The starting design was a 64-residue minibinder, built from three helices and a short C-terminal loop, directed against the bacterial HTH-type transcriptional repressor YtrA. It could not be placed on the target with any certainty, so it had no defined interface. All structures and binding outcomes described here were computed, and none was measured experimentally.

Target sequence: MQIQLSEADGTPYYQQVVNQVKFLVASGRLQPHDQLPSVRGLAQQLTITPNTVARAYRELEAEGVVISRRGSGVYISDGVSPLSSKEKRRILNERMDALLTESRQLGVDEQTLLKLLHERSQKFDAHTLEVEP

Starting binder sequence: SLAEYYIRQAEAVFKKMETATLDEVDGLADELGVLVDKAIAAGGYTEEEKKKIKKLKKMSQPDQ

Co-folded model of the target and the binder:
């Protein structure tokens, strides 16, 4: 499970973990019944306290995203599914709106954005054939 | 040495977290902190033990 924490984000680490697990579920990278790292394992991986990881996992359990099985670990819940097409569009539109706002502030027109999108897409397609650290 | 004993005990507590329930983690983390503080107080630890203490201390302290 690939999670990256940011001190510059201003968001508490437990909430960053929650948000990124939810994104992995939404994108299909985590599926029902997938086992998450142990609290100890994720705490070591991220160099954060086990209390922070446990808090994140409890929040996810309260939201129905994961289930905790005594002695066996933490798993993605049966009740989760990848985002619907409508929900995917909503998330992307929110980020697109932010991008368009910033582009206008930078004086970048739509044709330039489309060119950038195409170029970035080609880089991502080449990159998705490899496992990221 | 006394520091070595407390380090070994702290490592054992950290290992228990592998199978701990989410509710048990806070108590184990408190126990870890106590053992690390005792290891520091005992003193006389090697450079290798100092590195272990530093790692274990980070795991026992609240994230900022």

Each variant carried one mutation in the binder and was compared with the parent sequence, meaning the best design at that point in the series.

## Variant 1: D23G

D23G, in the binder's second helix, left predicted affinity essentially unchanged. The mutation removed a negative charge and made the backbone more flexible, but the binder had no reliable placement with either residue, so there were no contacts to compare. The starting design remained the parent sequence.

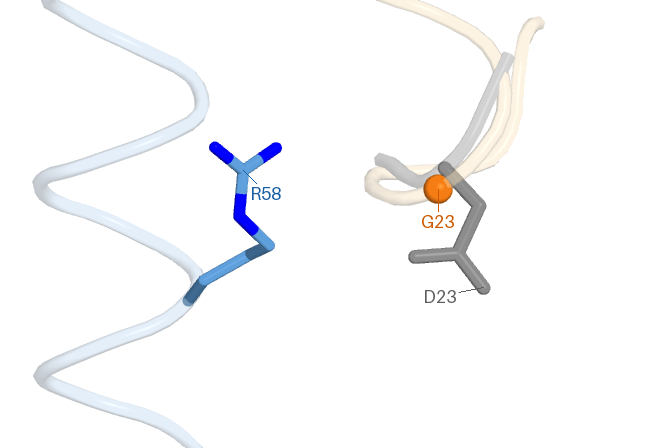
Binder mutation D23G with target R58, showing the old side chain in gray, the new residue in orange and the target in blue. Dashes in these pictures mark polar contacts in a single prediction; the text follows the consensus of the predictions, so the two can differ.

## Variant 2: K55F

With K55F in the third helix, predicted affinity was far higher. The binder now took up a defined position, with F55 resting against Q44 in a target helix. An aromatic ring offers a broad, rigid surface for a glutamine side chain to lie along, and it probably anchored the helix in a way that the flexible, charged lysine could not. K55F was carried forward.

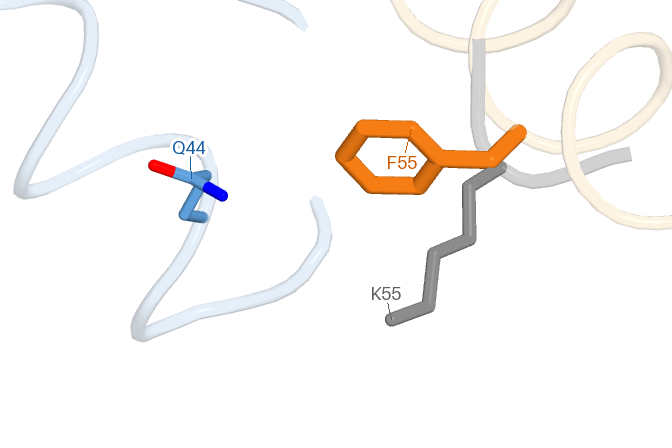
Binder mutation K55F, shown with target Q44.

## Variant 3: F14H

The first-helix mutation F14H caused a large decrease in predicted affinity. In the parent sequence, F14 lay against target R40 and Q44; with histidine, the binder could no longer be placed reliably. The smaller, more polar ring was probably a poor partner for the aliphatic stems of these target side chains. F14 was retained.

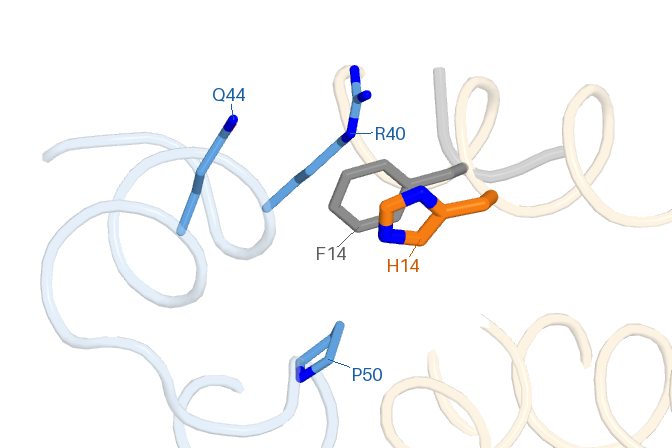
Binder position 14 as phenylalanine and histidine, with target R40, Q44 and P50.

## Variant 4: Q64A

The variant carrying Q64A at the C-terminus was predicted to bind worse. Q64 had contacted target Y13, I48 and T49, hydrogen bonding to the T49 backbone and, through its own backbone, to T52. Alanine made no persistent contact. The backbone hydrogen bond from binder P62 to target T49 also disappeared, as did the contact of binder V25 with target N51, suggesting that a long terminal side chain helped to seat the loop. Q64 was kept.

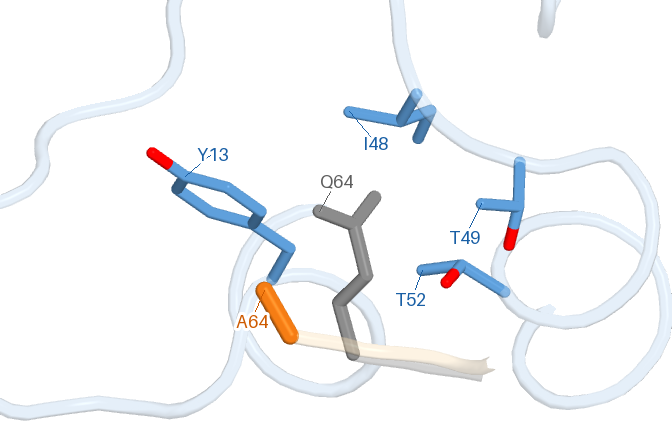
Binder mutation Q64A, with target Y13, I48, T49 and T52.

## Variant 5: F55A

Predicted affinity fell sharply with F55A in the third helix. Cutting the side chain back to a methyl group removed the ring that had covered target Q44, and the binder lost its defined position. Since neither alanine nor lysine supported a reliable placement, the benefit of F55 probably came from its large nonpolar surface, beyond any effect of removing a charge. F55 stayed in the parent sequence.

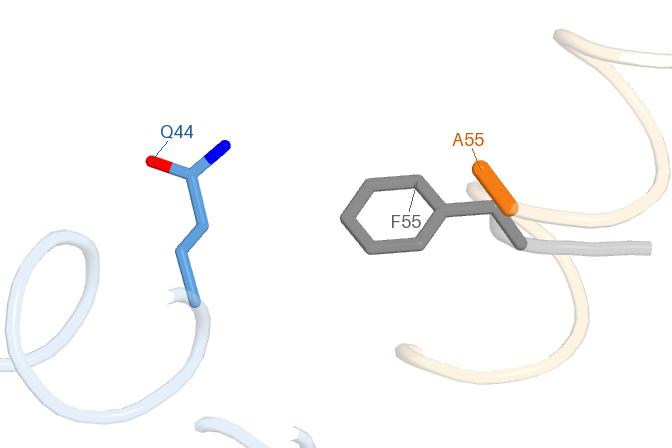
Target Q44 beside binder mutation F55A.

## Variant 6: L22I

L22I, in the second helix, lowered predicted affinity. L22 sat against A54, Y57 and R58 of a target helix, with its backbone hydrogen bonded to R58. Isoleucine preserved these interactions and also reached the target strand residues S68 and V74, while binder D26 gained a salt bridge to R58. The contacts therefore did not explain the decrease, although branching close to the backbone may have suited this helical site less well. The mutation was not kept.

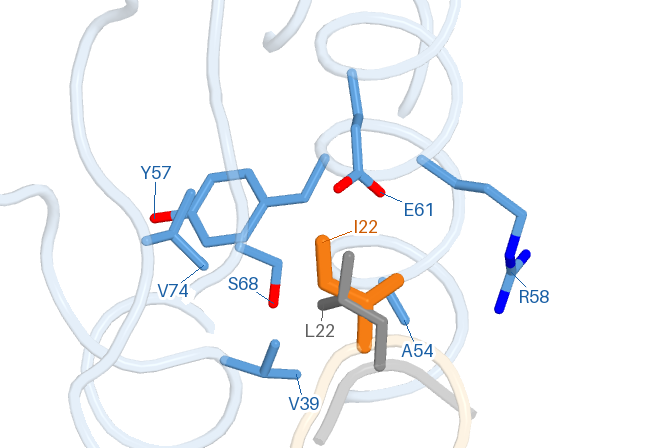
Binder mutation L22I among target V39, A54, Y57, R58, E61, S68 and V74.

## Variant 7: L22W

When L22W was made at the same site, predicted affinity decreased. Tryptophan kept the interactions of leucine, extended to target E61, V66, S68 and V74, and hydrogen bonded to E61. Elsewhere, binder D23 gained a salt bridge to target R58, but binder Q64 lost contact with target Y13. The bulky ring may have shifted the binder at the expense of its C-terminus, though the contacts gave no clear answer. Leucine was retained.

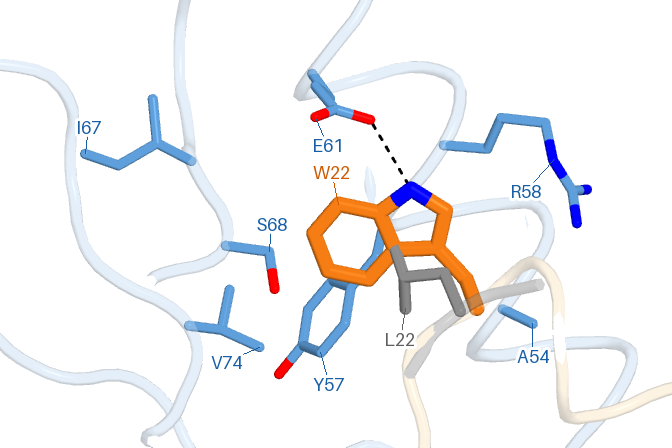
Binder mutation L22W among target A54, Y57, R58, E61, I67, S68 and V74.

## Variant 8: D26P

The modelled interface improved with D26P in the second helix. D26 had only grazed target N51, and proline made similarly marginal contact with N51 and R58. Farther away, binder Q64 gained a backbone-to-backbone hydrogen bond with target Y13, while binder V25 lost its contact with N51. The benefit was thus probably indirect, perhaps because proline restricted the local backbone and adjusted how the binder sat. D26P joined K55F in the parent sequence.

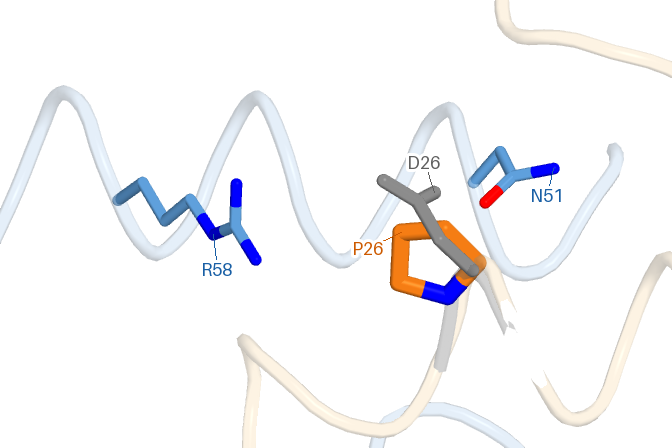
Binder mutation D26P, shown with target N51 and R58.

## Variant 9: K58F

K58F, in the third helix, increased predicted affinity. The lysine had leaned on target T47 and hydrogen bonded to its backbone. Phenylalanine gave up that bond but spread across T47, I48 and T49 of the target loop, and binder M59 gained contact with target Q44. Covering the isoleucine and the nonpolar parts of the threonines apparently outweighed the lost hydrogen bond. K58F was carried forward with K55F and D26P.

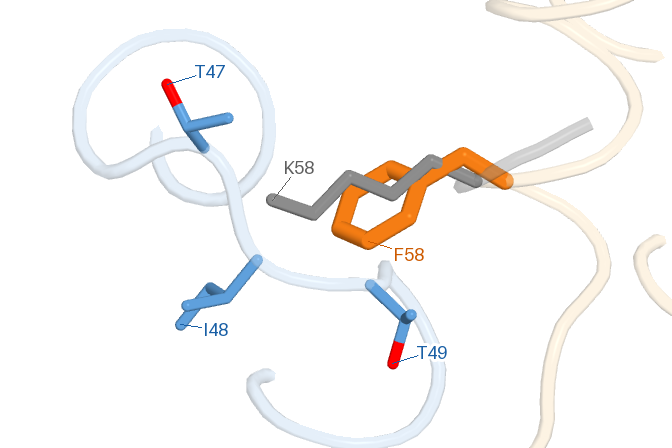
Binder mutation K58F beside target T47, I48 and T49.

## Variant 10: F58V

With F58V, the design was predicted to bind far worse. Whereas the ring had spanned target T47, I48 and T49, valine only brushed T49, and binder M59 no longer met target Q44. Valine was probably too short to reach across from the third helix to the loop, so hydrophobicity alone did not appear sufficient. F58 was retained.

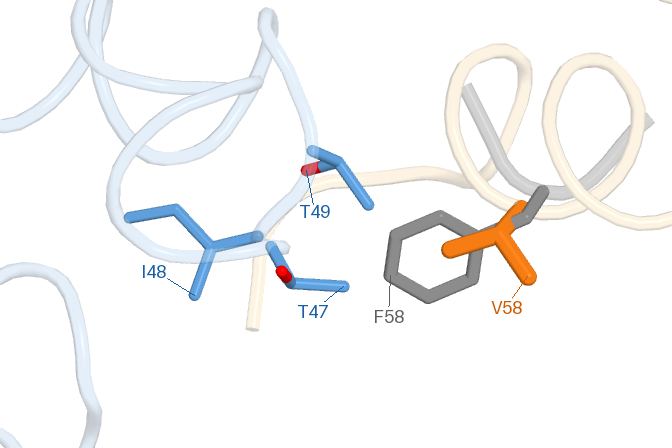
Binder position 58 as phenylalanine and valine, with target T47, I48 and T49.

## Variant 11: E18I

The modelled interface deteriorated when E18I was introduced into the first helix. E18 had hydrogen bonded to S38 in a target loop and lain alongside target R40. Isoleucine maintained the R40 contact but had no polar group to offer the serine. Loss of that bond, and possibly of a negative charge near the arginine, was the likely cause. The parent sequence kept E18.

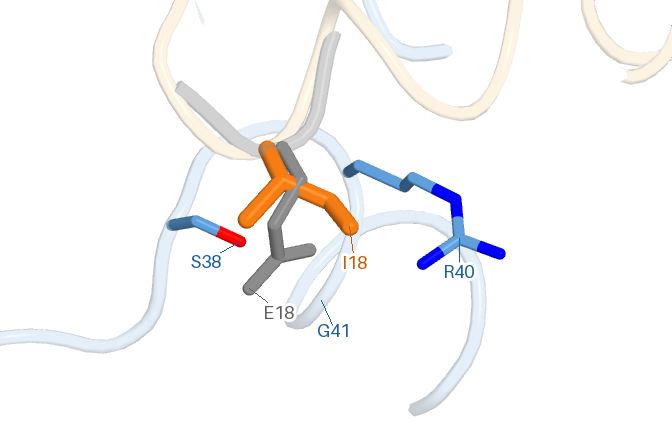
Binder mutation E18I, with target S38, R40 and G41.

## Variant 12: F58I

F58I, in the third helix, gave a much lower predicted affinity. Like valine, isoleucine left only a glancing contact with target T49 where phenylalanine had covered T47, I48 and T49, and binder M59 again separated from target Q44. Together, these variants suggested that the site needed the reach and flat face of a ring, which β-branched side chains could not supply. The mutation was discarded.

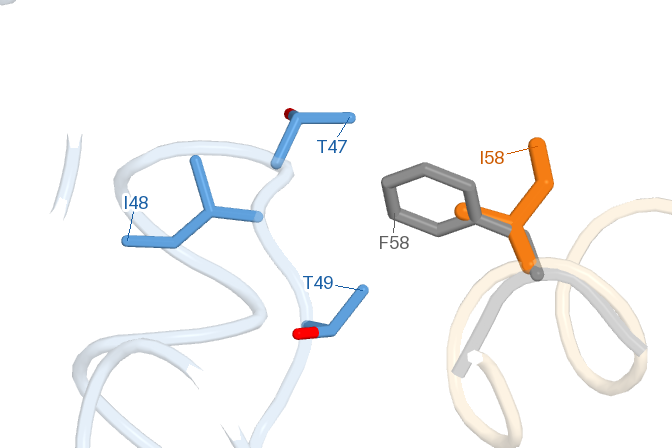
Target T47, I48 and T49 beside binder mutation F58I.

## Variant 13: Q64M

Predicted affinity was about the same with Q64M in the terminal loop. Methionine kept the contacts with target Y13 and T49 and the backbone hydrogen bond to T52, and added contact with I48. It lacked the side-chain hydrogen bonds of glutamine to T49 and T52, as well as the backbone bond to Y13. Given the earlier decrease with alanine, length probably mattered here, with nonpolar contact able to stand in for hydrogen bonding. The parent sequence was unchanged.

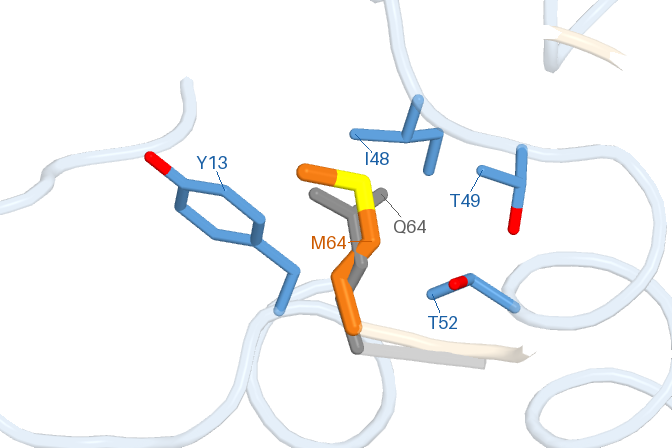
Binder mutation Q64M, with target Y13, I48, T49 and T52.

## Variant 14: D63A

The neighbouring loop mutation D63A made little difference to predicted affinity. D63 had contacted N51, T52 and R55 on a target helix and formed a salt bridge with R55. Alanine still met N51 and R55 but lost the T52 contact and the bridge. The charge pair apparently contributed little overall, as is common when water competes for both partners. The mutation was not carried forward.

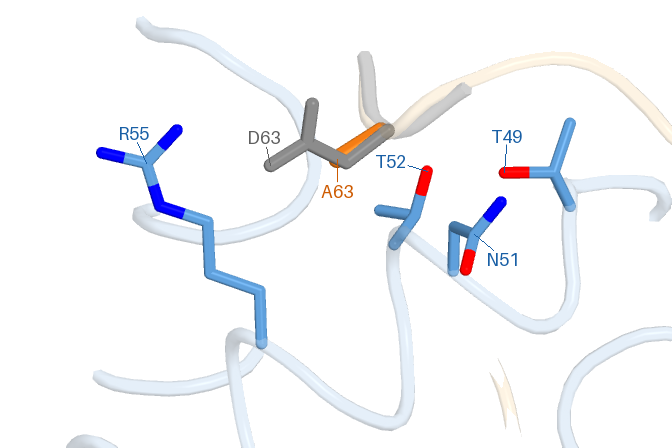
Binder mutation D63A, shown with target T49, N51, T52 and R55.

## Variant 15: F14L

The F14L variant, altered in the first helix, was predicted to bind worse. Leucine stayed against target R40 but did not reach Q44. Binder M17 also lost contact with R40, and binder M59 with target A43 and Q44, implying that the phenyl ring helped to organize the nearby methionines. Leucine was less damaging than histidine had been in an earlier parent sequence, consistent with a preference for both size and nonpolar character. F14 was kept.

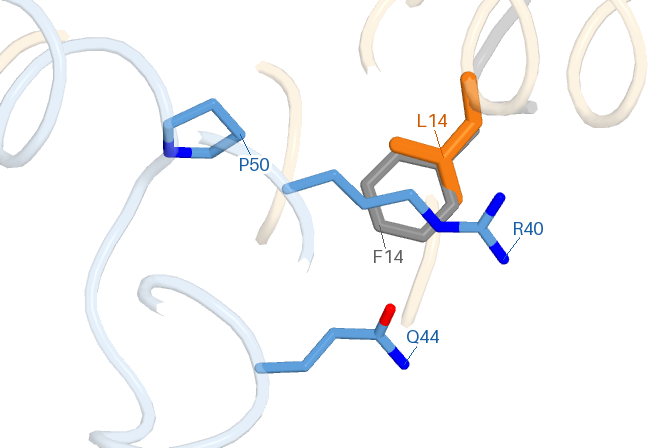
Binder mutation F14L beside target R40, Q44 and P50.

## Variant 16: V25W

V25W, in the second helix, decreased predicted affinity greatly. V25 had nestled among target V39, P50 and A54. Tryptophan kept V39 and A54 and hydrogen bonded to target N51, but lost P50. Binder T19 gained contact and a backbone hydrogen bond with target G71, and binder L22 reached target E61. However, binder F14 came away from target R40 and Q44, and binder M17 from R40. The ring was probably too large for this small nonpolar site and displaced the first helix. Valine was retained.

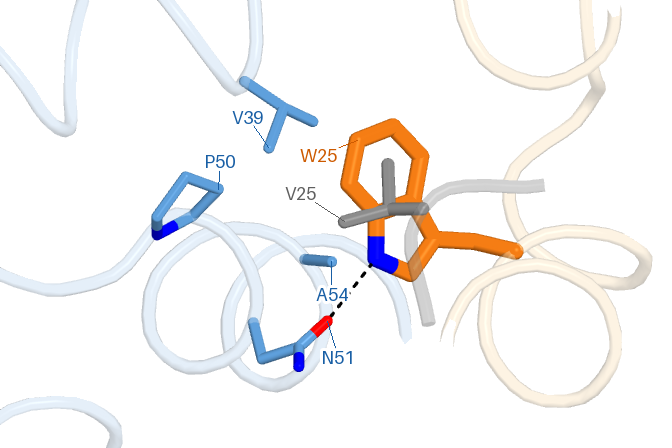
Binder mutation V25W among target V39, P50, N51 and A54.

## Final design and target preferences

The best design was variant 9, which combined D26P, K55F and K58F. It was predicted to bind far better than the starting design, and its interface was modelled with confidence.

Final binder sequence: SLAEYYIRQAEAVFKKMETATLDEVPGLADELGVLVDKAIAAGGYTEEEKKKIKFLKFMSQPDQ

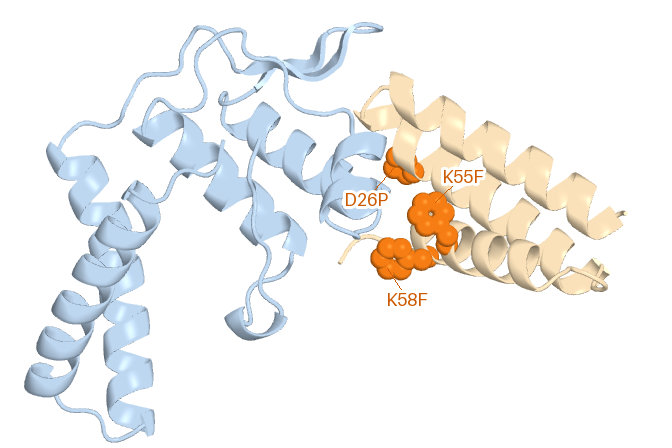
The final complex, with the target in pale blue, the binder in pale orange and the side chains introduced by D26P, K55F and K58F as orange spheres.

The predictions favored large nonpolar rings along the target surface from R40 to T49: binder F14 against R40 and Q44, F55 against Q44, and F58 across T47, I48 and T49. Binder M17 and M59 filled out this patch and both reached target P50, while binder E18 supplied a hydrogen-bond acceptor for target S38. In the binder's second helix, the predictions preferred moderate aliphatic side chains, with L22 against target Y57 and R58 and V25 among target V39, P50 and A54. Proline was favored over aspartate at the peripheral binder position 26. At binder position 64, a long side chain, either glutamine or methionine, suited target Y13 and T49, whereas the salt bridge from binder D63 appeared dispensable.

The predictions disfavored smaller or more polar replacements for the interface phenylalanines, isoleucine in place of binder E18, and truncation of the terminal side chain. They also argued against isoleucine or tryptophan at binder position 22 and tryptophan at position 25, all of which created new contacts yet lowered predicted affinity.